# Designing a minibinder against the protease Prp

The site on Prp, a ribosomal processing cysteine protease from Synergistales, posed a problem of mixed chemistry. Its strands carried greasy side chains among acidic and basic ones, with aromatic residues in the adjoining loops. A binder had to cover the nonpolar patches while accommodating the charges between them.

Target sequence: MTEVLLGIRKGQTRFIEINGHAGFAEKGEDIICAGISAVIQSLEIGLTEVLGHSDVKIRKDPEGGFMSVGLYGPEEKCAAVLMETAAQSLRAIAKSYPSYVRITEVDYNEVF

Starting minibinder, 85 residues: ESAYQRLGRYLAPYLPEDDDEDAQFFRLHFIAKHKNFIEEVEASGEYDFEDEEDVRRAAREFLERLKRDSPAYARRYLEGVDFDQ

Co-folded model of the target and the binder:
């Protein structure tokens, strides 16, 4: 099961995390993993290479299976579009493959 | 009081108090894992959330899973934390 976390602030996706995708490539899960990897890697390229956006924090586990992308600067339209495109792409994958992908949405204002 | 709230009371001390973006992202991750853990254990019936010892046992299992499953955050925010009581 791949877990996707979407962090929402004021109706905007500001944080995306993918966890577990490197450890599930068996018996057809590798196609779903490849799709998820393409989405998140495209987001990274769009933010860091195409836009040159400096207010992004990217985390990767050296062993794989974990990656997160967070925006922490002021709102910027191009970065927001890239984040929302990635989030909607992940939602579509999870809708198509609900036994392989779980999405959890968390608002920044949530408390215990 | 829900199982989510009961467990949350025991988990809250382990959230970082820092205001930086990394701490904020860790808190989002923590909350997401808390929600998913509750869904899992309520479906399985493994814990009685009216029993305080079961709530403490669930909290320990959650924190151990968090440390194992999120090594990037564990290296920053959970290093050296003893989850045993």
């Amino acid at each position: 099961m791949t877990e996707v976390l979407l962090g929402i602030r004021k109706g905007q996706t500001r944080f995306i995390e993918i966890n577990g995708h490197a450890g599930f490539a068996e018996k057809g899960e590798d196609i779903i993993c490849a799709g998820i990897s393409a989405v998140i890697q495209s987001l990274e390229i769009g933010l860091t290479e195409v836009l040159g956006h400096s207010d992004v924090k990217i985390r990767k586990d050296p062993e794989g299976g974990f990656m997160s992308v967070g925006l922490y600067g002021p709102e910027e339209k191009c970065a927001a579009v890239l984040m929302e495109t990635a989030a909607q792409s992940l939602r579509a994958i999870a809708k198509s493959y609900p036994s392989y992908v779980r999405i959890t949405e968390v608002d920044y204002n949530e408390v215990f | 009081e829900s199982a989510y709230q009961r467990l949350g009371r025991y988990l809250a001390p382990y959230l970082p108090e820092d205001d930086d973006e990394d701490a904020q992202f860790f808190r989002l991750h923590f909350i997401a894992k808390h929600k998913n853990f509750i869904e899992e254990v309520e479906a399985s019936g493994e814990y009685d959330f009216e029993d305080e010892e079961d709530v403490r046992r669930a909290a320990r299992e959650f924190l151990e899973r968090l440390k194992r499953d999120s090594p990037a955050y564990a290296r920053r925010y959970l290093e050296g934390v003893d989850f045993d009581q």

All structures and binding effects described here were computed by a structure prediction model, so they are plausible estimates rather than measurements.

In the starting design, binder helix 2 lay across the target's strands, helix 1 met the target's terminal F112, and helix 4 reached target E17, R59 and F66. Each candidate was made from the current lead and compared with it.

## K35Y

Replacing K35 in binder helix 2 with tyrosine was predicted to weaken binding greatly. The lysine had formed a salt bridge with target E110 and a hydrogen bond to the backbone of target E105. Tyrosine lacks the charge and flexible reach that probably suited this spot, although the candidate could not be placed reliably on the target. The starting design remained the current lead.

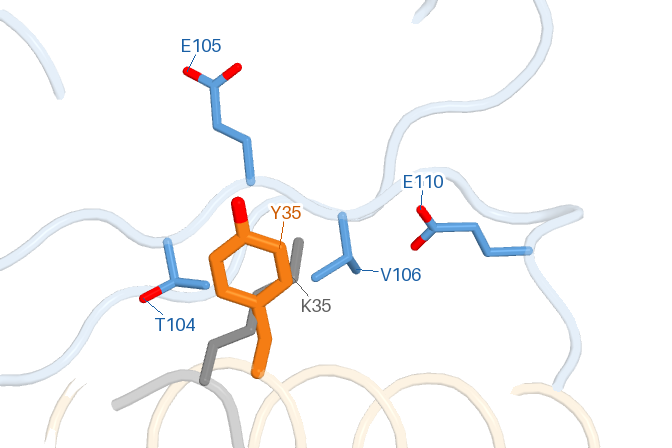
K35Y beside target T104, E105, V106 and E110, with the old side chain gray, the new one orange and target residues blue. The close-ups each come from a single predicted structure, whose polar contacts are dashed; a bond that most other predictions lack is treated as absent in the text.

## Y4I

The candidate with Y4I in binder helix 1 was far inferior by the score and was dropped. Y4 had rested against target F112, and a shorter, branched isoleucine may have been a poor replacement for that aromatic surface. With no dependable pose for the candidate, this explanation remained tentative.

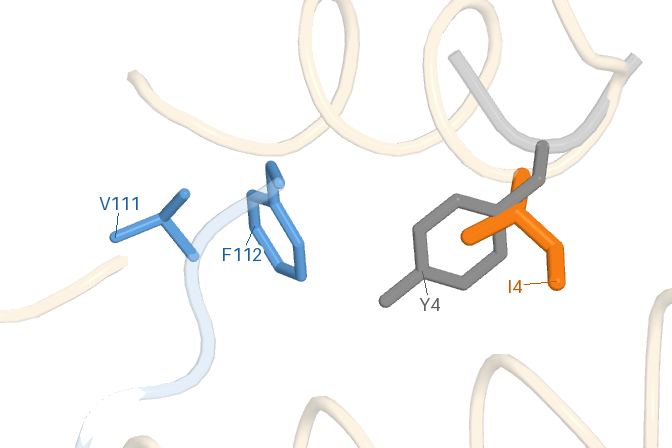
Y4I near target V111 and F112, with the variant laid onto the earlier design's pose.

## A12R+E21P

Together, A12R in binder helix 1 and E21P in helix 2 were predicted to strengthen binding. Arginine kept alanine's contact with target F112 and added a hydrogen bond to its backbone. Proline lay against target Y72, as glutamate had, while binder N36 gained a hydrogen bond to target E3. Arginine's reach or proline's rigidity may have helped, but neither substitution was made alone. This candidate became the current lead.

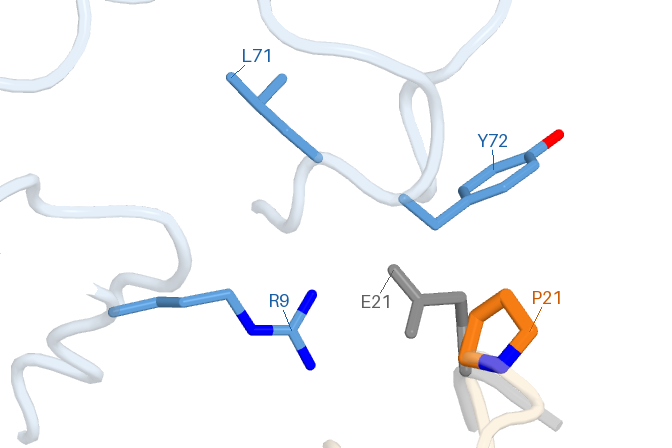
E21P near target R9, L71 and Y72.

## P21F+H29Y

With P21F+H29Y in helix 2, the design was predicted to bind far worse, and neither substitution was kept. Phenylalanine preserved the contact with target Y72. Tyrosine, however, lost histidine's hydrogen bond to target E17 and only grazed that residue and target L5. Elsewhere, binder Q24 and L28 lost contacts while K33, P71 and Y73 gained others. A poor fit of the larger ring at position 29 was a plausible cause, though the pair did not isolate it.

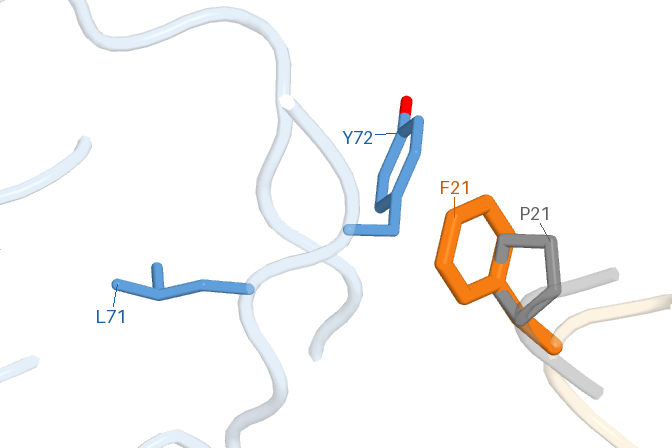
P21F beside target L71 and Y72.

## R12Y

R12Y in binder helix 1 left predicted binding about the same. Tyrosine still leaned on target F112 but gave up the hydrogen bond to its backbone, and binder L11 and F30 lost touch with that residue. Gains elsewhere, including a salt bridge from binder K33 to target E3, may have compensated. The current lead kept R12.

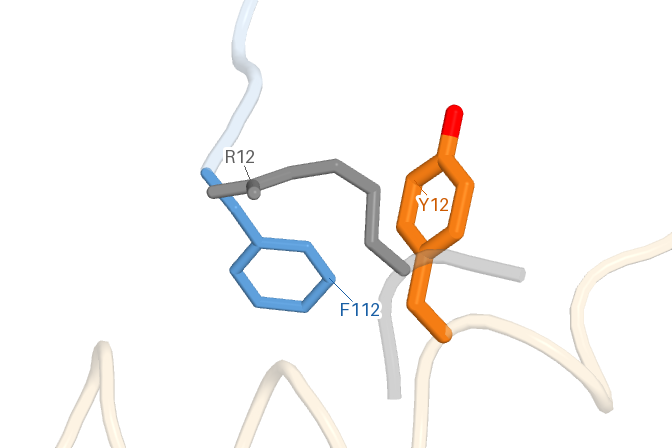
R12Y next to target F112.

## F25D

The helix 2 substitution F25D was superior by the score. Phenylalanine had covered target F15, K57 and G70. Aspartate stayed against F15 and met target R59 and Y72, forming a salt bridge with the arginine and a hydrogen bond with the tyrosine. At target E3, a salt bridge from binder K33 replaced the hydrogen bond from binder N36. Despite its aromatic neighbors, position 25 apparently suited a small anion that could engage the nearby polar groups. D25 was carried forward.

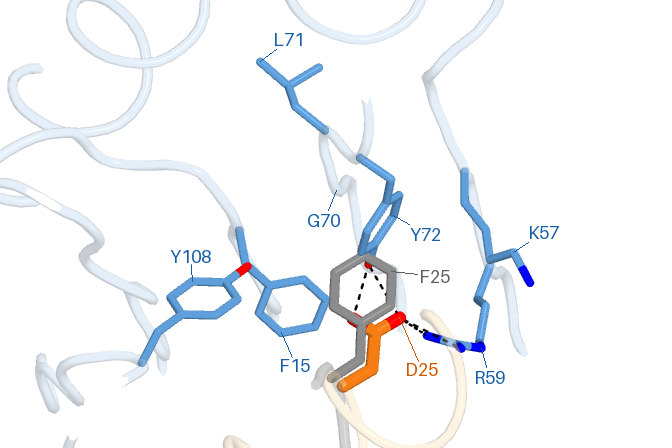
F25D among target F15, K57, R59, G70 and Y72.

## H34W

Tryptophan in place of H34, in binder helix 2, made no appreciable difference to the score. Either ring contacted target F112, and binder R12 also settled against that residue in the candidate. The extra aromatic surface seemed to add little around an already well covered phenylalanine, and H34 stayed.

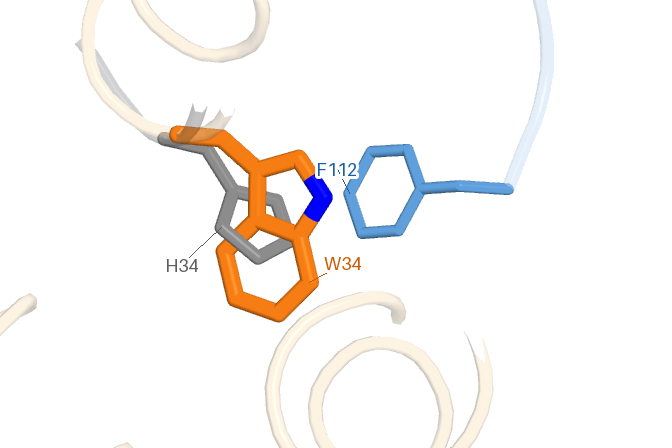
H34W next to target F112.

## L11E+A72M

The candidate combining L11E in binder helix 1 with A72M in helix 4 was predicted to bind about as well as the current lead. Glutamate gave up leucine's contact with target F112, whereas methionine reached target D61 and F66, where alanine had made no consistent contact. A loss and a gain may have cancelled, or both may have mattered little. Neither substitution was retained.

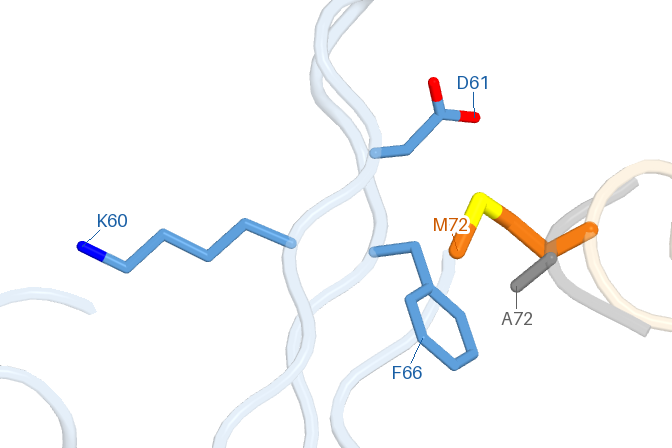
A72M near target K60, D61 and F66.

## I31V+A32L

A large weakening of binding was predicted for I31V+A32L in binder helix 2. Valine still touched target V106 but no longer reached F112. Alanine had nestled against target L5 and T104, whereas leucine met V106 instead. Binder D22, D25 and K33 also lost polar links to target R59, Y72 and E3, respectively. Extra bulk at position 32 may have displaced the helix, though the valine could have contributed too. The pair was discarded.

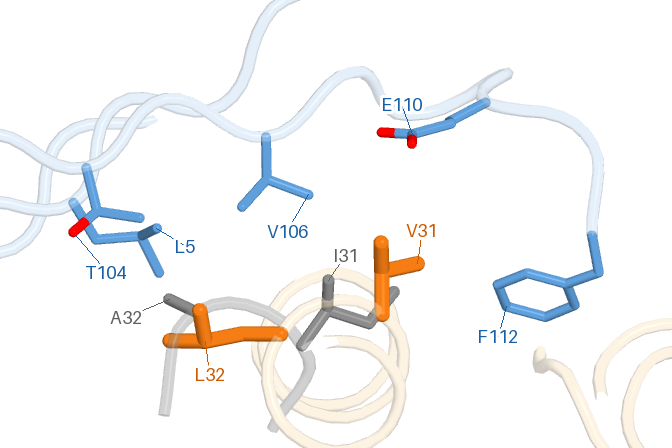
I31V+A32L among target L5, T104, V106, E110 and F112.

## R12A+Y73F

Combining R12A in binder helix 1 with Y73F in helix 4 gave a candidate far inferior by the score. Alanine lost the hydrogen bond to the backbone of target F112 and merely brushed that residue. Y73 had hydrogen bonded to target E17 and rested on target F66, but phenylalanine, lacking the hydroxyl, held no lasting contact. Either loss could have mattered, and the current lead was unchanged.

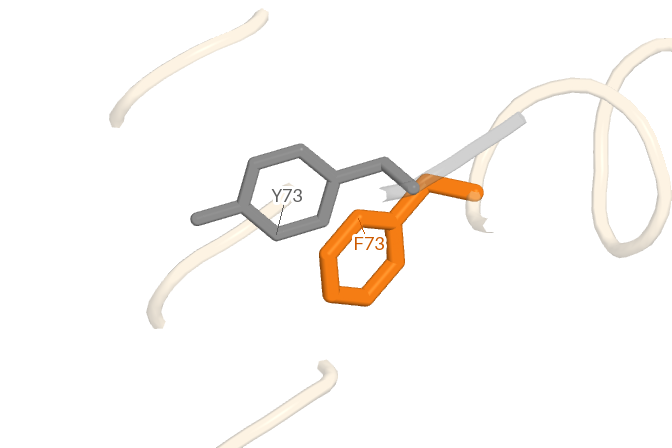
Y73F with the old binder laid onto the new pose and no target residue close enough to be drawn.

## D25V

D25V in binder helix 2 was predicted to weaken binding. Valine retained contact with target F15 but could form neither the salt bridge to target R59 nor the hydrogen bond to target Y72. This supported the inference that aspartate's polar chemistry mattered beyond its small size. D25 remained.

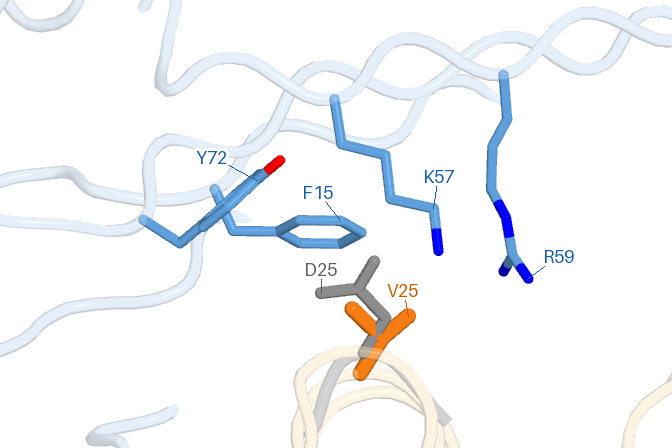
D25V among target F15, K57, R59 and Y72.

## D22W

With D22W in helix 2, the design was predicted to bind better and became the current lead. Aspartate had formed salt bridges with target K57 and R59, while tryptophan lay against R59. Binder P21 gained contact with target K57, and binder R75 gained a salt bridge to target D61. Binder D25 sat less snugly against R59 but kept its salt bridge. An indole can pair favorably with arginine, and exposed salt bridges often contribute little, which may explain the exchange.

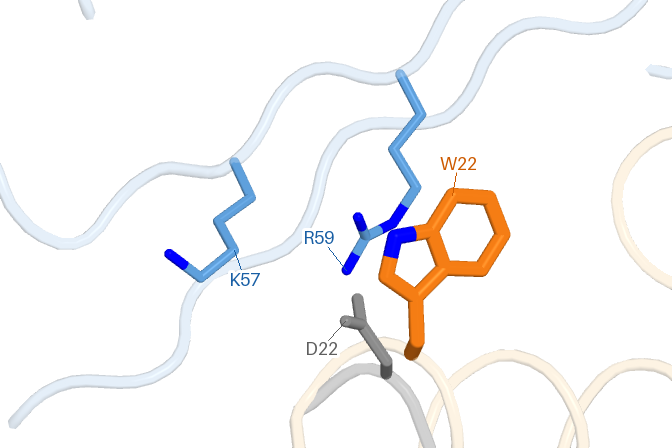
D22W beside target K57 and R59.

## H29F

The H29F candidate, altered in binder helix 2, was predicted to bind far worse and was set aside. Histidine had touched target E17 and hydrogen bonded to it, whereas phenylalanine only skimmed target L5, E17 and N19. Alongside the earlier candidate containing H29Y, this single substitution suggested a need for a compact hydrogen bond donor facing the glutamate.

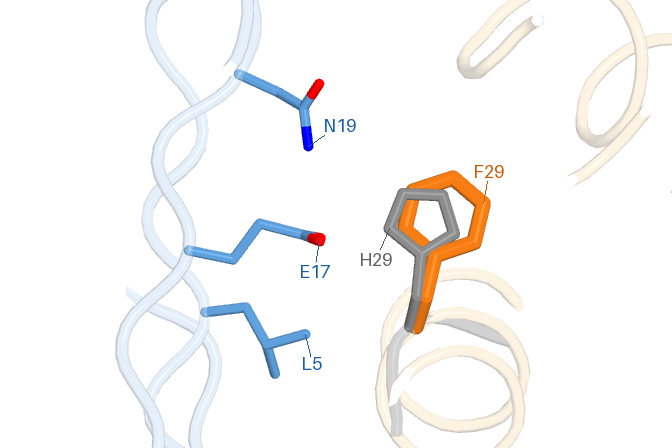
H29F near target L5, E17 and N19.

## P21L

By the score, P21L near the start of binder helix 2 was roughly level with the current lead. Leucine kept the contact with target Y72 but not with target K57, and binder D25 lay less closely against Y72. Proline's ring therefore seemed dispensable, although P21 was retained.

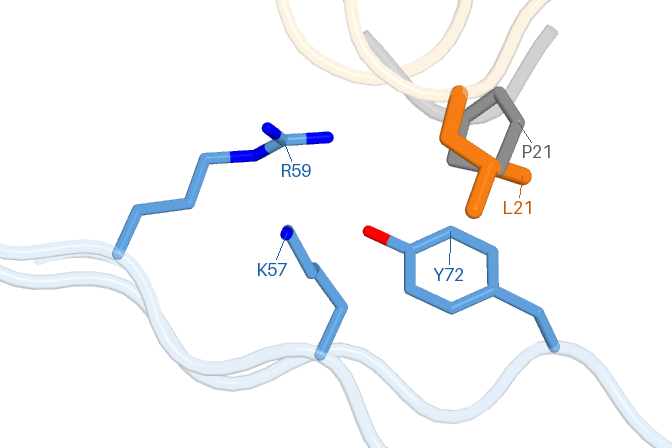
P21L near target K57, R59 and Y72.

## P71I+Y73M

In binder helix 4, P71I+Y73M was predicted to weaken binding. Proline had made only glancing contact with target D61 and G64, and isoleucine found no stable partner. Methionine preserved tyrosine's contact with target F66 but lost the hydrogen bond to target E17. The salt bridge from binder R75 to target D61 also disappeared. The missing hydroxyl was again a possible cause, though again a second substitution clouded the reading. Neither was adopted.

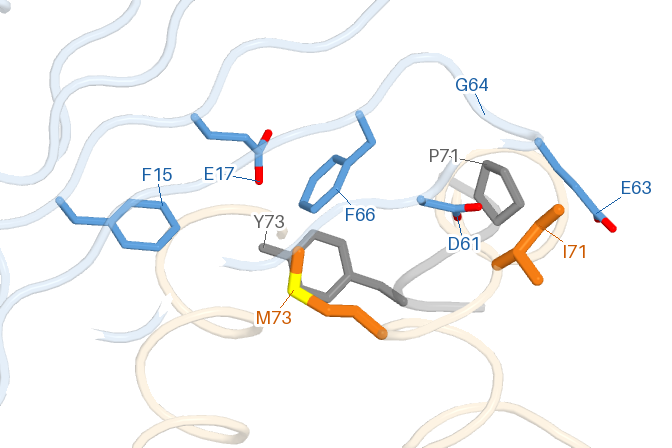
P71I+Y73M among target F15, E17, D61, E63, G64 and F66.

## D25H

Histidine at position 25 of binder helix 2 was inferior to aspartate by the score. It touched target F15 and hydrogen bonded to target R59, but the salt bridge and the contacts with target Y72 were gone. A mostly neutral ring apparently could not replace the carboxylate, so D25 stayed.

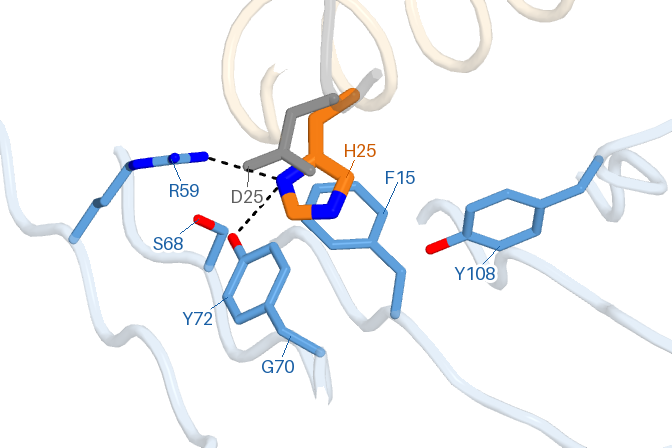
D25H among target F15, R59, S68, G70, Y72 and Y108.

## A12R+E21P+D22W+F25D

The best design overall carried A12R+E21P+D22W+F25D. It was predicted to bind far better than the starting design, and its interface was modelled with confidence.

Final sequence: ESAYQRLGRYLRPYLPEDDDPWAQDFRLHFIAKHKNFIEEVEASGEYDFEDEEDVRRAAREFLERLKRDSPAYARRYLEGVDFDQ

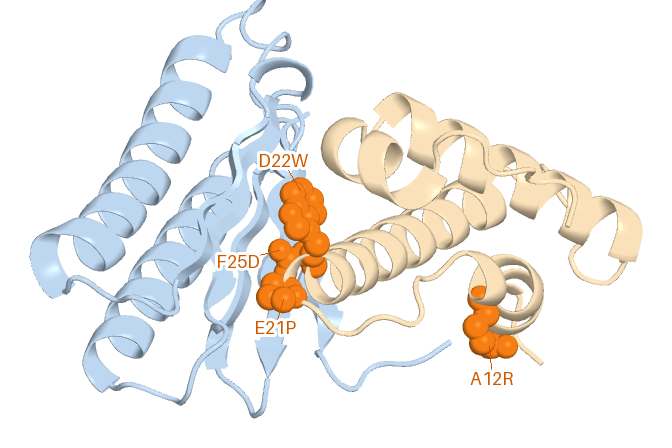
The whole final complex, with the target pale blue, the binder pale orange and the side chains that differ from the start as orange spheres.

The predictions favored a binder whose helix 2 answered the target's charged groups with specific partners. Binder position 25 did best with aspartate, facing target R59 and Y72, and position 29 with histidine, facing target E17. Position 35 favored lysine, which reached target E110 and the E105 backbone. Charge pairing was not always preferred, since tryptophan against target R59 surpassed aspartate at binder position 22. On helix 4, Y73 appeared useful as another donor to target E17, although it was only changed in pairs.

For nonpolar contact, the predictions favored an aromatic Y4 on the binder against target F112 and, on paired evidence, I31 with a small A32 over target V106, L5 and T104. Binder positions 12, 21 and 34 were more tolerant, accepting tyrosine, leucine and tryptophan, respectively. The changes to avoid were those that removed the carboxylate at 25, put a larger aromatic ring at 29, replaced the lysine at 35 with an aromatic residue, took away the ring at 4, or shifted bulk from 31 to 32.